Designing a minibinder against the Smg homolog

The binder covers a mostly helical surface of the Smg homolog from Betaproteobacteria, where aromatic and aliphatic side chains lie among charged ones.

Target sequence: MFEVLVYMFENYFESDIHPDHETLSKELFAAGFDQEDINGAFDWYSALESMSEESDAQLGTAGIRIYSEAETKRLSADSLSFMMFLEQAKVLTPAQRELVIDRAMALSQPEVGLEETRWIVLMALWNQDKANDYLFVEDAMFNDNRPTLH

Starting binder, 92 residues: MRKLSREEREELLDRLAAAIEEIRRPGYDEDRMIREVTALLLPFGRPLVLLAFLDALAFAKSAGYDDEEFREELLAAVESAMEEIREAARRN

Predicted structure:
Amino acid sequence: MFEVLVYMFENYFESDIHPDHETLSKELFAAGFDQEDINGAFDWYSALESMSEESDAQLGTAGIRIYSEAETKRLSADSLSFMMFLEQAKVLTPAQRELVIDRAMALSQPEVGLEETRWIVLMALWNQDKANDYLFVEDAMFNDNRPTLH
Amino acid sequence: MRKLSREEREELLDRLAAAIEEIRRPGYDEDRMIREVTALLLPFGRPLVLLAFLDALAFAKSAGYDDEEFREELLAAVESAMEEIREAARRN
């Protein structure tokens, strides 16, 4: 599942190529991913997008987050340290921190290391910026006009 | 890789250069500068450039860099991101 998400981001979300869901699914299958992993990645990413558009959820306490036993077993110490760094720098809001934790816990793998956490953070920031960005850049990064013959 | 217009690329590079000048000032706000550079790299740059930037900073913090060592790493990371943006223009 996670490998599909990275492939999708590297080959489609970052580039000017934004195929529809059916076309993307066919290309992922042709790239060698099985359908269960493709479907899981779509559901995971769809949930990320939906959560990025919602109002900030209140979790009771601002500033200090207490991690459950399940979260600390699943998320590596390096992952938690990275997230704390980003929150201290105000790169992540408390809502985005919870989004990253939720999406990390939703991965199909038993352990979420720093590599996975960095990608989840990137995807969360990308989706949040896409949802809010309207100022000085059109949706040039996601839906720029294709180069025409010039 | 998505094309940036010449004007978009130059504006991004100008803003990143301004961030470098701010980071060099005594008493600079580390957290604000990290946040501002992140905001610049996210919509104008490539997301993978942003990832590399954040990785370098996270590594420096985990390695126990003091404030001055971290400032130097932050400067180097911004300069590296600017070079990646210039390199991306050459590929297009």

Every structure and binding change described here comes from a computer prediction, and none has been measured.

1. If the binder carries Pro47Ile/Lys61Leu, does its predicted binding get stronger? No, it stays about the same. Ile47 keeps proline's neighbours, adds target Phe13 and Trp119, and makes a backbone hydrogen bond with Glu14. Leu61 reaches target Phe82 as well as Phe85, and the binder shifts. The extra contacts bring no net gain, so the starting design remains the running best.

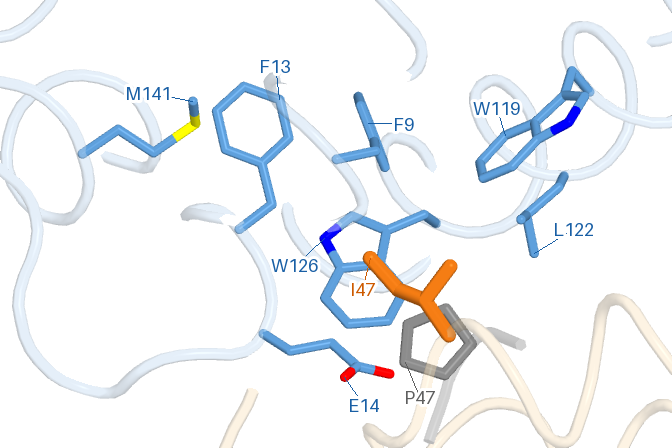
Pro47Ile, with the old side chain in gray, the new in orange, and target residues including Phe13, Glu14 and Trp119 in blue. The close-ups each come from a single predicted structure, whose polar contacts are dashed; the text counts only contacts that most of the models share.

2. If we swap in Leu50Val, does the modelled binder hold on any differently? Not really. The shorter valine no longer reaches target Leu122, and binder Thr38 loses target Val91. Those contacts appear dispensable, and the running best stands.

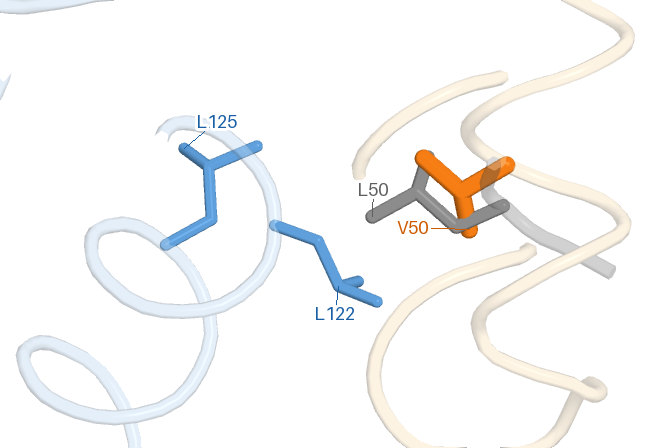
Leu50Val beside target Leu122 and Leu125.

3. Would ordering Asp31Asn/Leu48Met give us a better binder? Yes, by prediction, and both edits carry forward. Asn31 stays against target Ala89 and adds a hydrogen bond to the backbone of Gln88; its amide can donate where aspartate's carboxylate cannot. Met48 only grazes target Trp119, whereas leucine rested against it and Glu14. The new bond is a plausible cause, but the edits arrive together and the binder also moves.

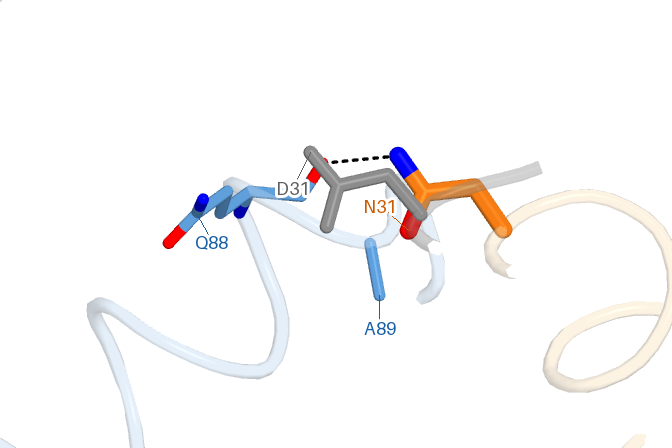
Asp31Asn beside target Gln88 and Ala89.

4. Would you keep Met1Pro/Asp14Asn or drop it? Either way, computed binding hardly changes, so the running best stays. Met1 lies against target Glu14 with a hydrogen bond between their backbones, while Pro1 rests on target Trp126 instead. Binder position 14 makes no lasting contact in either form.

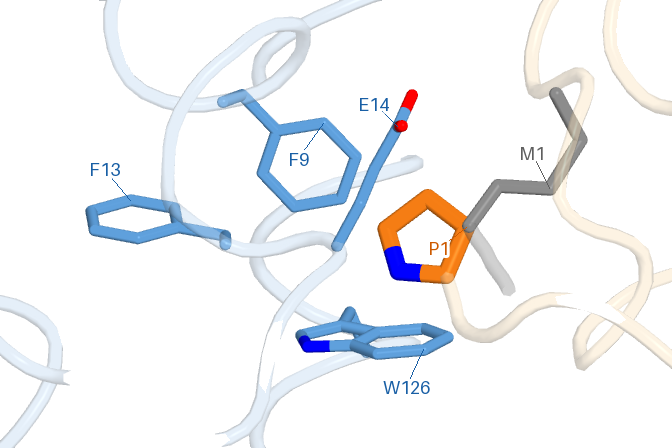
Met1Pro near target Phe13, Glu14 and Trp126.

5. Is Met1Ser/Glu79Gln a stronger binder than the running best? Yes, it is predicted to be stronger, and it takes over. Ser1 gives up methionine's hydrogen bond and only brushes target Glu14, Ser15, Asp16 and Trp126. Binder position 79 loses a negative charge away from the interface. The contacts do not explain the gain, and neither edit can claim it alone.

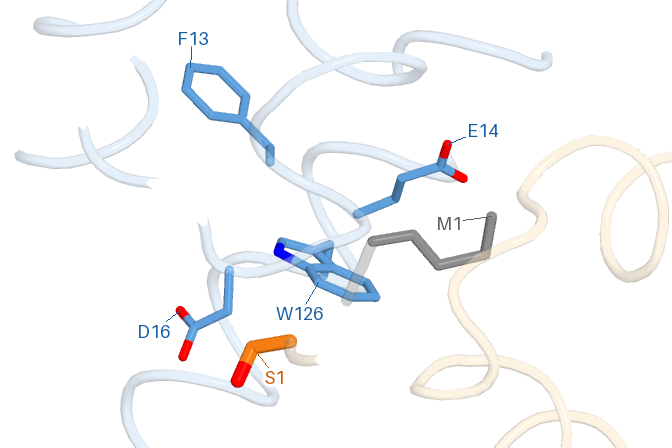
Met1Ser near target Glu14, Asp16 and Trp126, with the old binder laid onto the new pose.

6. Should we expect Asn31Ala/Lys61Arg to bind better or worse than the running best? Worse, so it is set aside. Ala31 still touches target Ala89 but cannot make the hydrogen bond to the Gln88 backbone. Arg61 lies against target Phe85 as lysine does. The missing bond may be the cost, though arginine could share the blame.

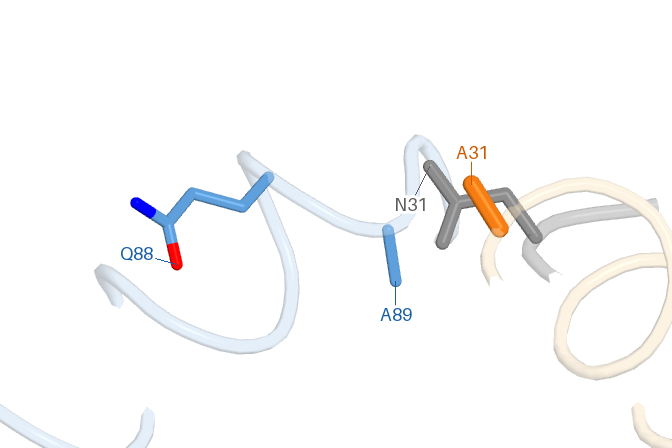
Asn31Ala beside target Gln88 and Ala89.

7. If the binder carries Pro43Arg, does its modelled binding strengthen? Yes, and this variant becomes the running best. Pro43, in the second helix, skims target Trp126, while Arg43 has no stable partner. The binder resettles: Ser1 gains a backbone hydrogen bond with target Ser15, Pro47 meets target Trp126 and Met48 meets target Glu10, while contacts with target Phe85, Leu86 and Ala89 thin out. The benefit is probably indirect, perhaps from relieving proline's constraint on the helix.

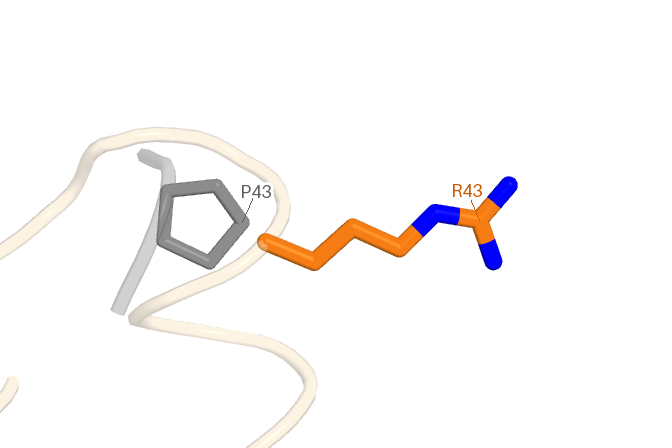
Pro43Arg, with the old binder laid onto the new pose and no target residue close enough to draw.

8. With Leu54Tyr swapped in, does the predicted hold on the target change? Yes, it loosens, and the edit is dropped. Tyr54, in the third helix, keeps leucine's contact with target Phe82 and adds Leu86. However, the binder shifts, and its Ser1 loses target Glu14 and Ser15. A bulky ring with a polar tip may fit this greasy spot poorly.

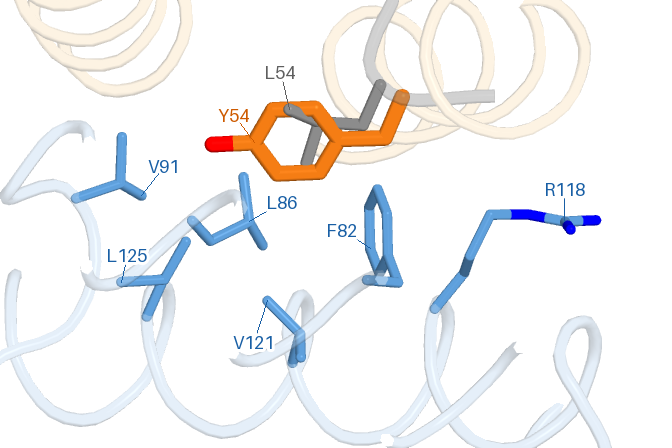
Leu54Tyr among target Phe82, Leu86, Val91 and Leu125.

9. Would ordering Asn31Ala/Leu54Val get us a better binder? No, the prediction is a far worse one, which we leave behind. Ala31 and Val54 still touch target Ala89 and Phe82, respectively. But the binder moves, losing its hydrogen bonds from Ser1 to target Ser15 and from Arg35 to the target Ala89 backbone, along with Leu42's contact with target Trp126. Two smaller side chains may seat it less well, though their effects cannot be separated.

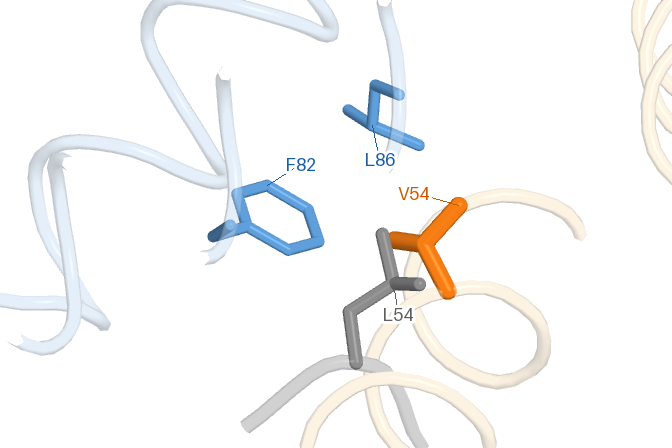
Leu54Val beside target Phe82 and Leu86.

10. Would you keep or drop the reversion Met48Leu? Either would do, since predicted binding is about level, and Met48 stays. Methionine now spans target Phe9, Glu10, Glu14 and Trp119, while leucine reaches only the last two. The longer reach seems to add little, which indirectly points to Asn31 as the useful edit in variant 3.

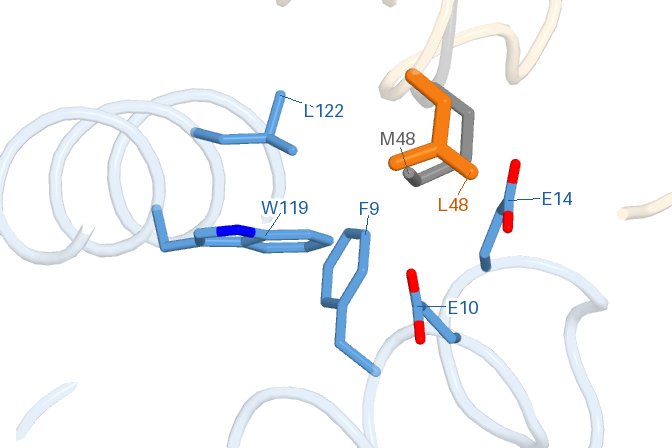
Met48Leu among target Phe9, Glu10, Glu14 and Trp119.

11. Is Leu42Tyr/Asp55Arg stronger than the running best? No, it is computed to be weaker and is not kept. Tyr42 retains leucine's contacts with target Leu125 and Trp126, and adds hydrogen bonds to Asp129 and the Leu125 backbone. Arg55 replaces a salt bridge to target Arg118 with two positive charges close together, and the binder shifts. Repulsion is a tempting explanation, but this pair cannot establish it.

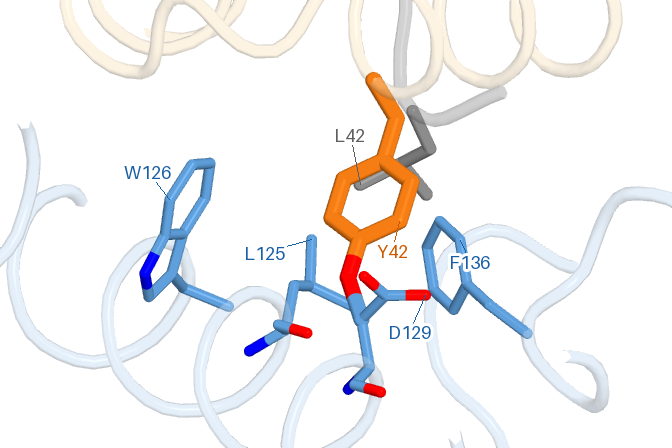
Leu42Tyr near target Leu125, Trp126 and Asp129, with the old binder laid onto the new pose.

12. Does Leu42Tyr alone bind better or worse than the running best in the model? Far worse, so Leu42 stays. Tyrosine again bonds to the target Leu125 backbone and reaches Asp129, now also Leu135. The binder shifts, and its Arg35 loses the hydrogen bond to target Ala89. The larger ring may disturb the overall fit. Because tyrosine suffices for a loss, the previous result cannot be pinned on Arg55.

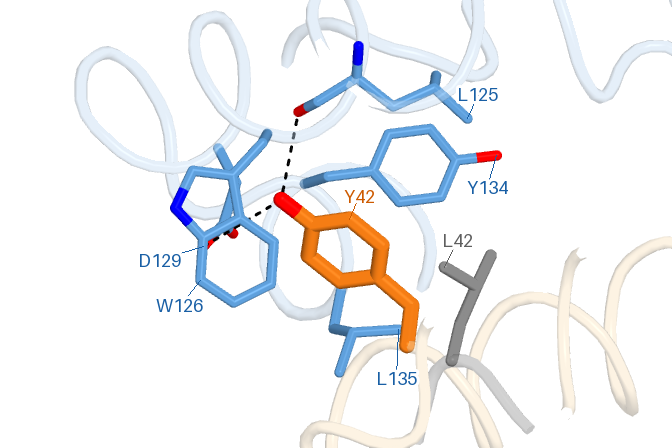
Leu42Tyr among target Leu125, Trp126, Asp129 and Leu135.

13. If the binder carries Lys61Tyr, is binding predicted to get stronger? No, it weakens sharply, and the edit is discarded. Lysine lies against target Phe85, while tyrosine also touches Ser81 and Phe82, with the binder in a different orientation. The rigid ring may not fit the original arrangement.

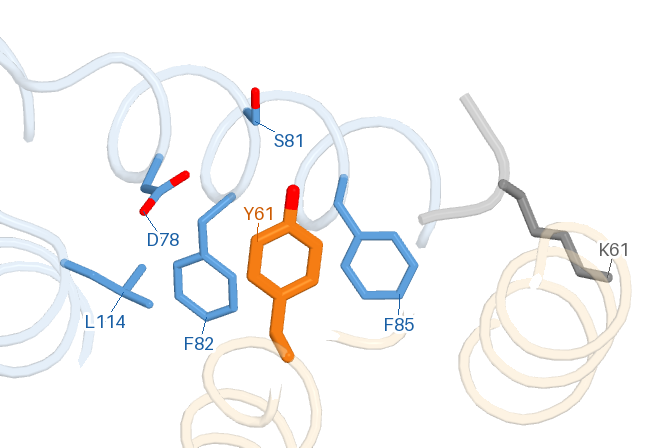
Lys61Tyr near target Ser81, Phe82 and Phe85, with the old binder laid onto the new pose.

14. If we swap in Asp55Ser, does the modelled grip differ? Yes, it improves, making this the running best. The salt bridge to target Arg118 gives way to a hydrogen bond. Binder Ile34, Leu54 and Leu57 regain target Ala89, Leu86 and Phe85, respectively, while Met48 loses target Glu10 and Glu14. A small neutral side chain may satisfy the arginine while letting the helix settle better.

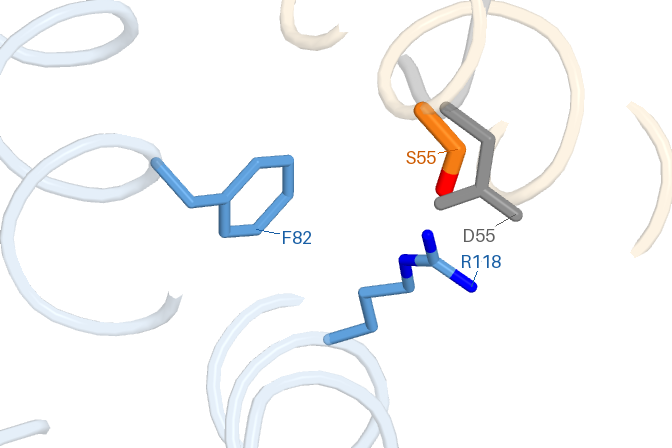
Asp55Ser near target Arg118 and Phe82.

15. Would ordering Val49Ile/Leu75Ile give us a better binder? No, an equivalent one by prediction, so neither edit is adopted. Both are conservative hydrophobic swaps at positions that do not engage the target before or after.

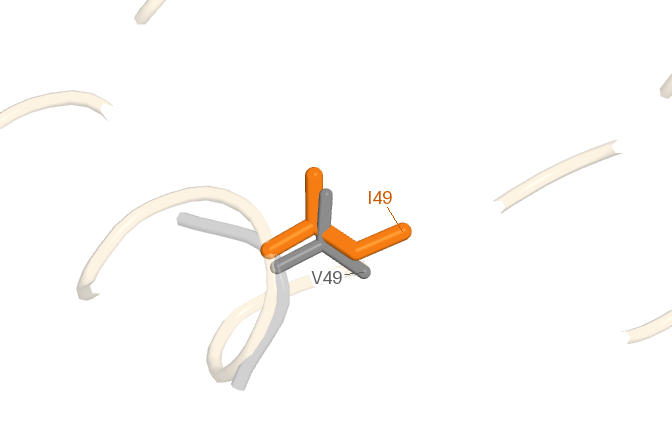
Val49Ile, with no target residue close enough to draw.

The best design overall is variant 14, carrying Met1Ser/Asp31Asn/Pro43Arg/Leu48Met/Asp55Ser/Glu79Gln. It is predicted to bind far better than the start, and its interface is modelled with confidence.

Final binder: SRKLSREEREELLDRLAAAIEEIRRPGYDENRMIREVTALLLRFGRPMVLLAFLSALAFAKSAGYDDEEFREELLAAVQSAMEEIREAARRN

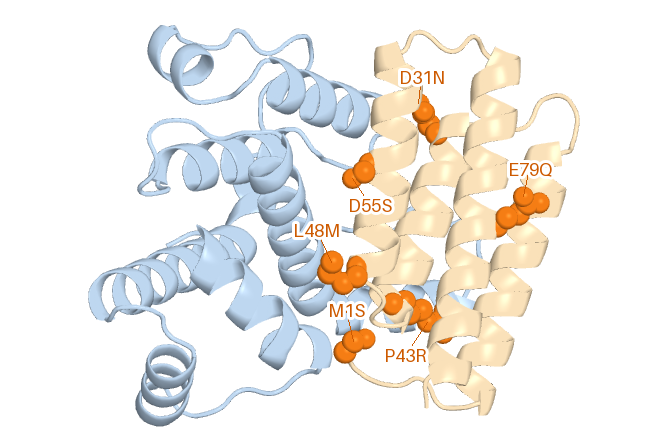
The final complex, with the target in pale blue, the binder in pale orange and side chains that differ from the start as orange spheres.

What does this target want? The predictions favor hydrophobic cover over two patches. Binder Ile34, Leu54, Leu57, Ala58, Lys61 and Phe70 meet the one formed by target Phe82, Phe85, Leu86, Ala89 and Val91. Binder Leu42, Pro47, Met48 and Leu51 meet the one around target Trp119, Leu122, Leu125 and Trp126. Leucine is the favored choice among those tried at binder positions 42 and 54, while 48 accepts leucine or methionine.

For polar contacts, the predictions favor small neutral partners: serine at binder position 55 facing target Arg118 and, less certainly, asparagine at 31 by the target Gln88 backbone. Arginine is preferred to proline at binder position 43. Ser1 and Gln79 are supported only as a pair. Avoid tyrosine at binder positions 42, 54 and 61, where it touches more of the target yet lowers predicted binding, and be wary of shrinking 31 and 54 together.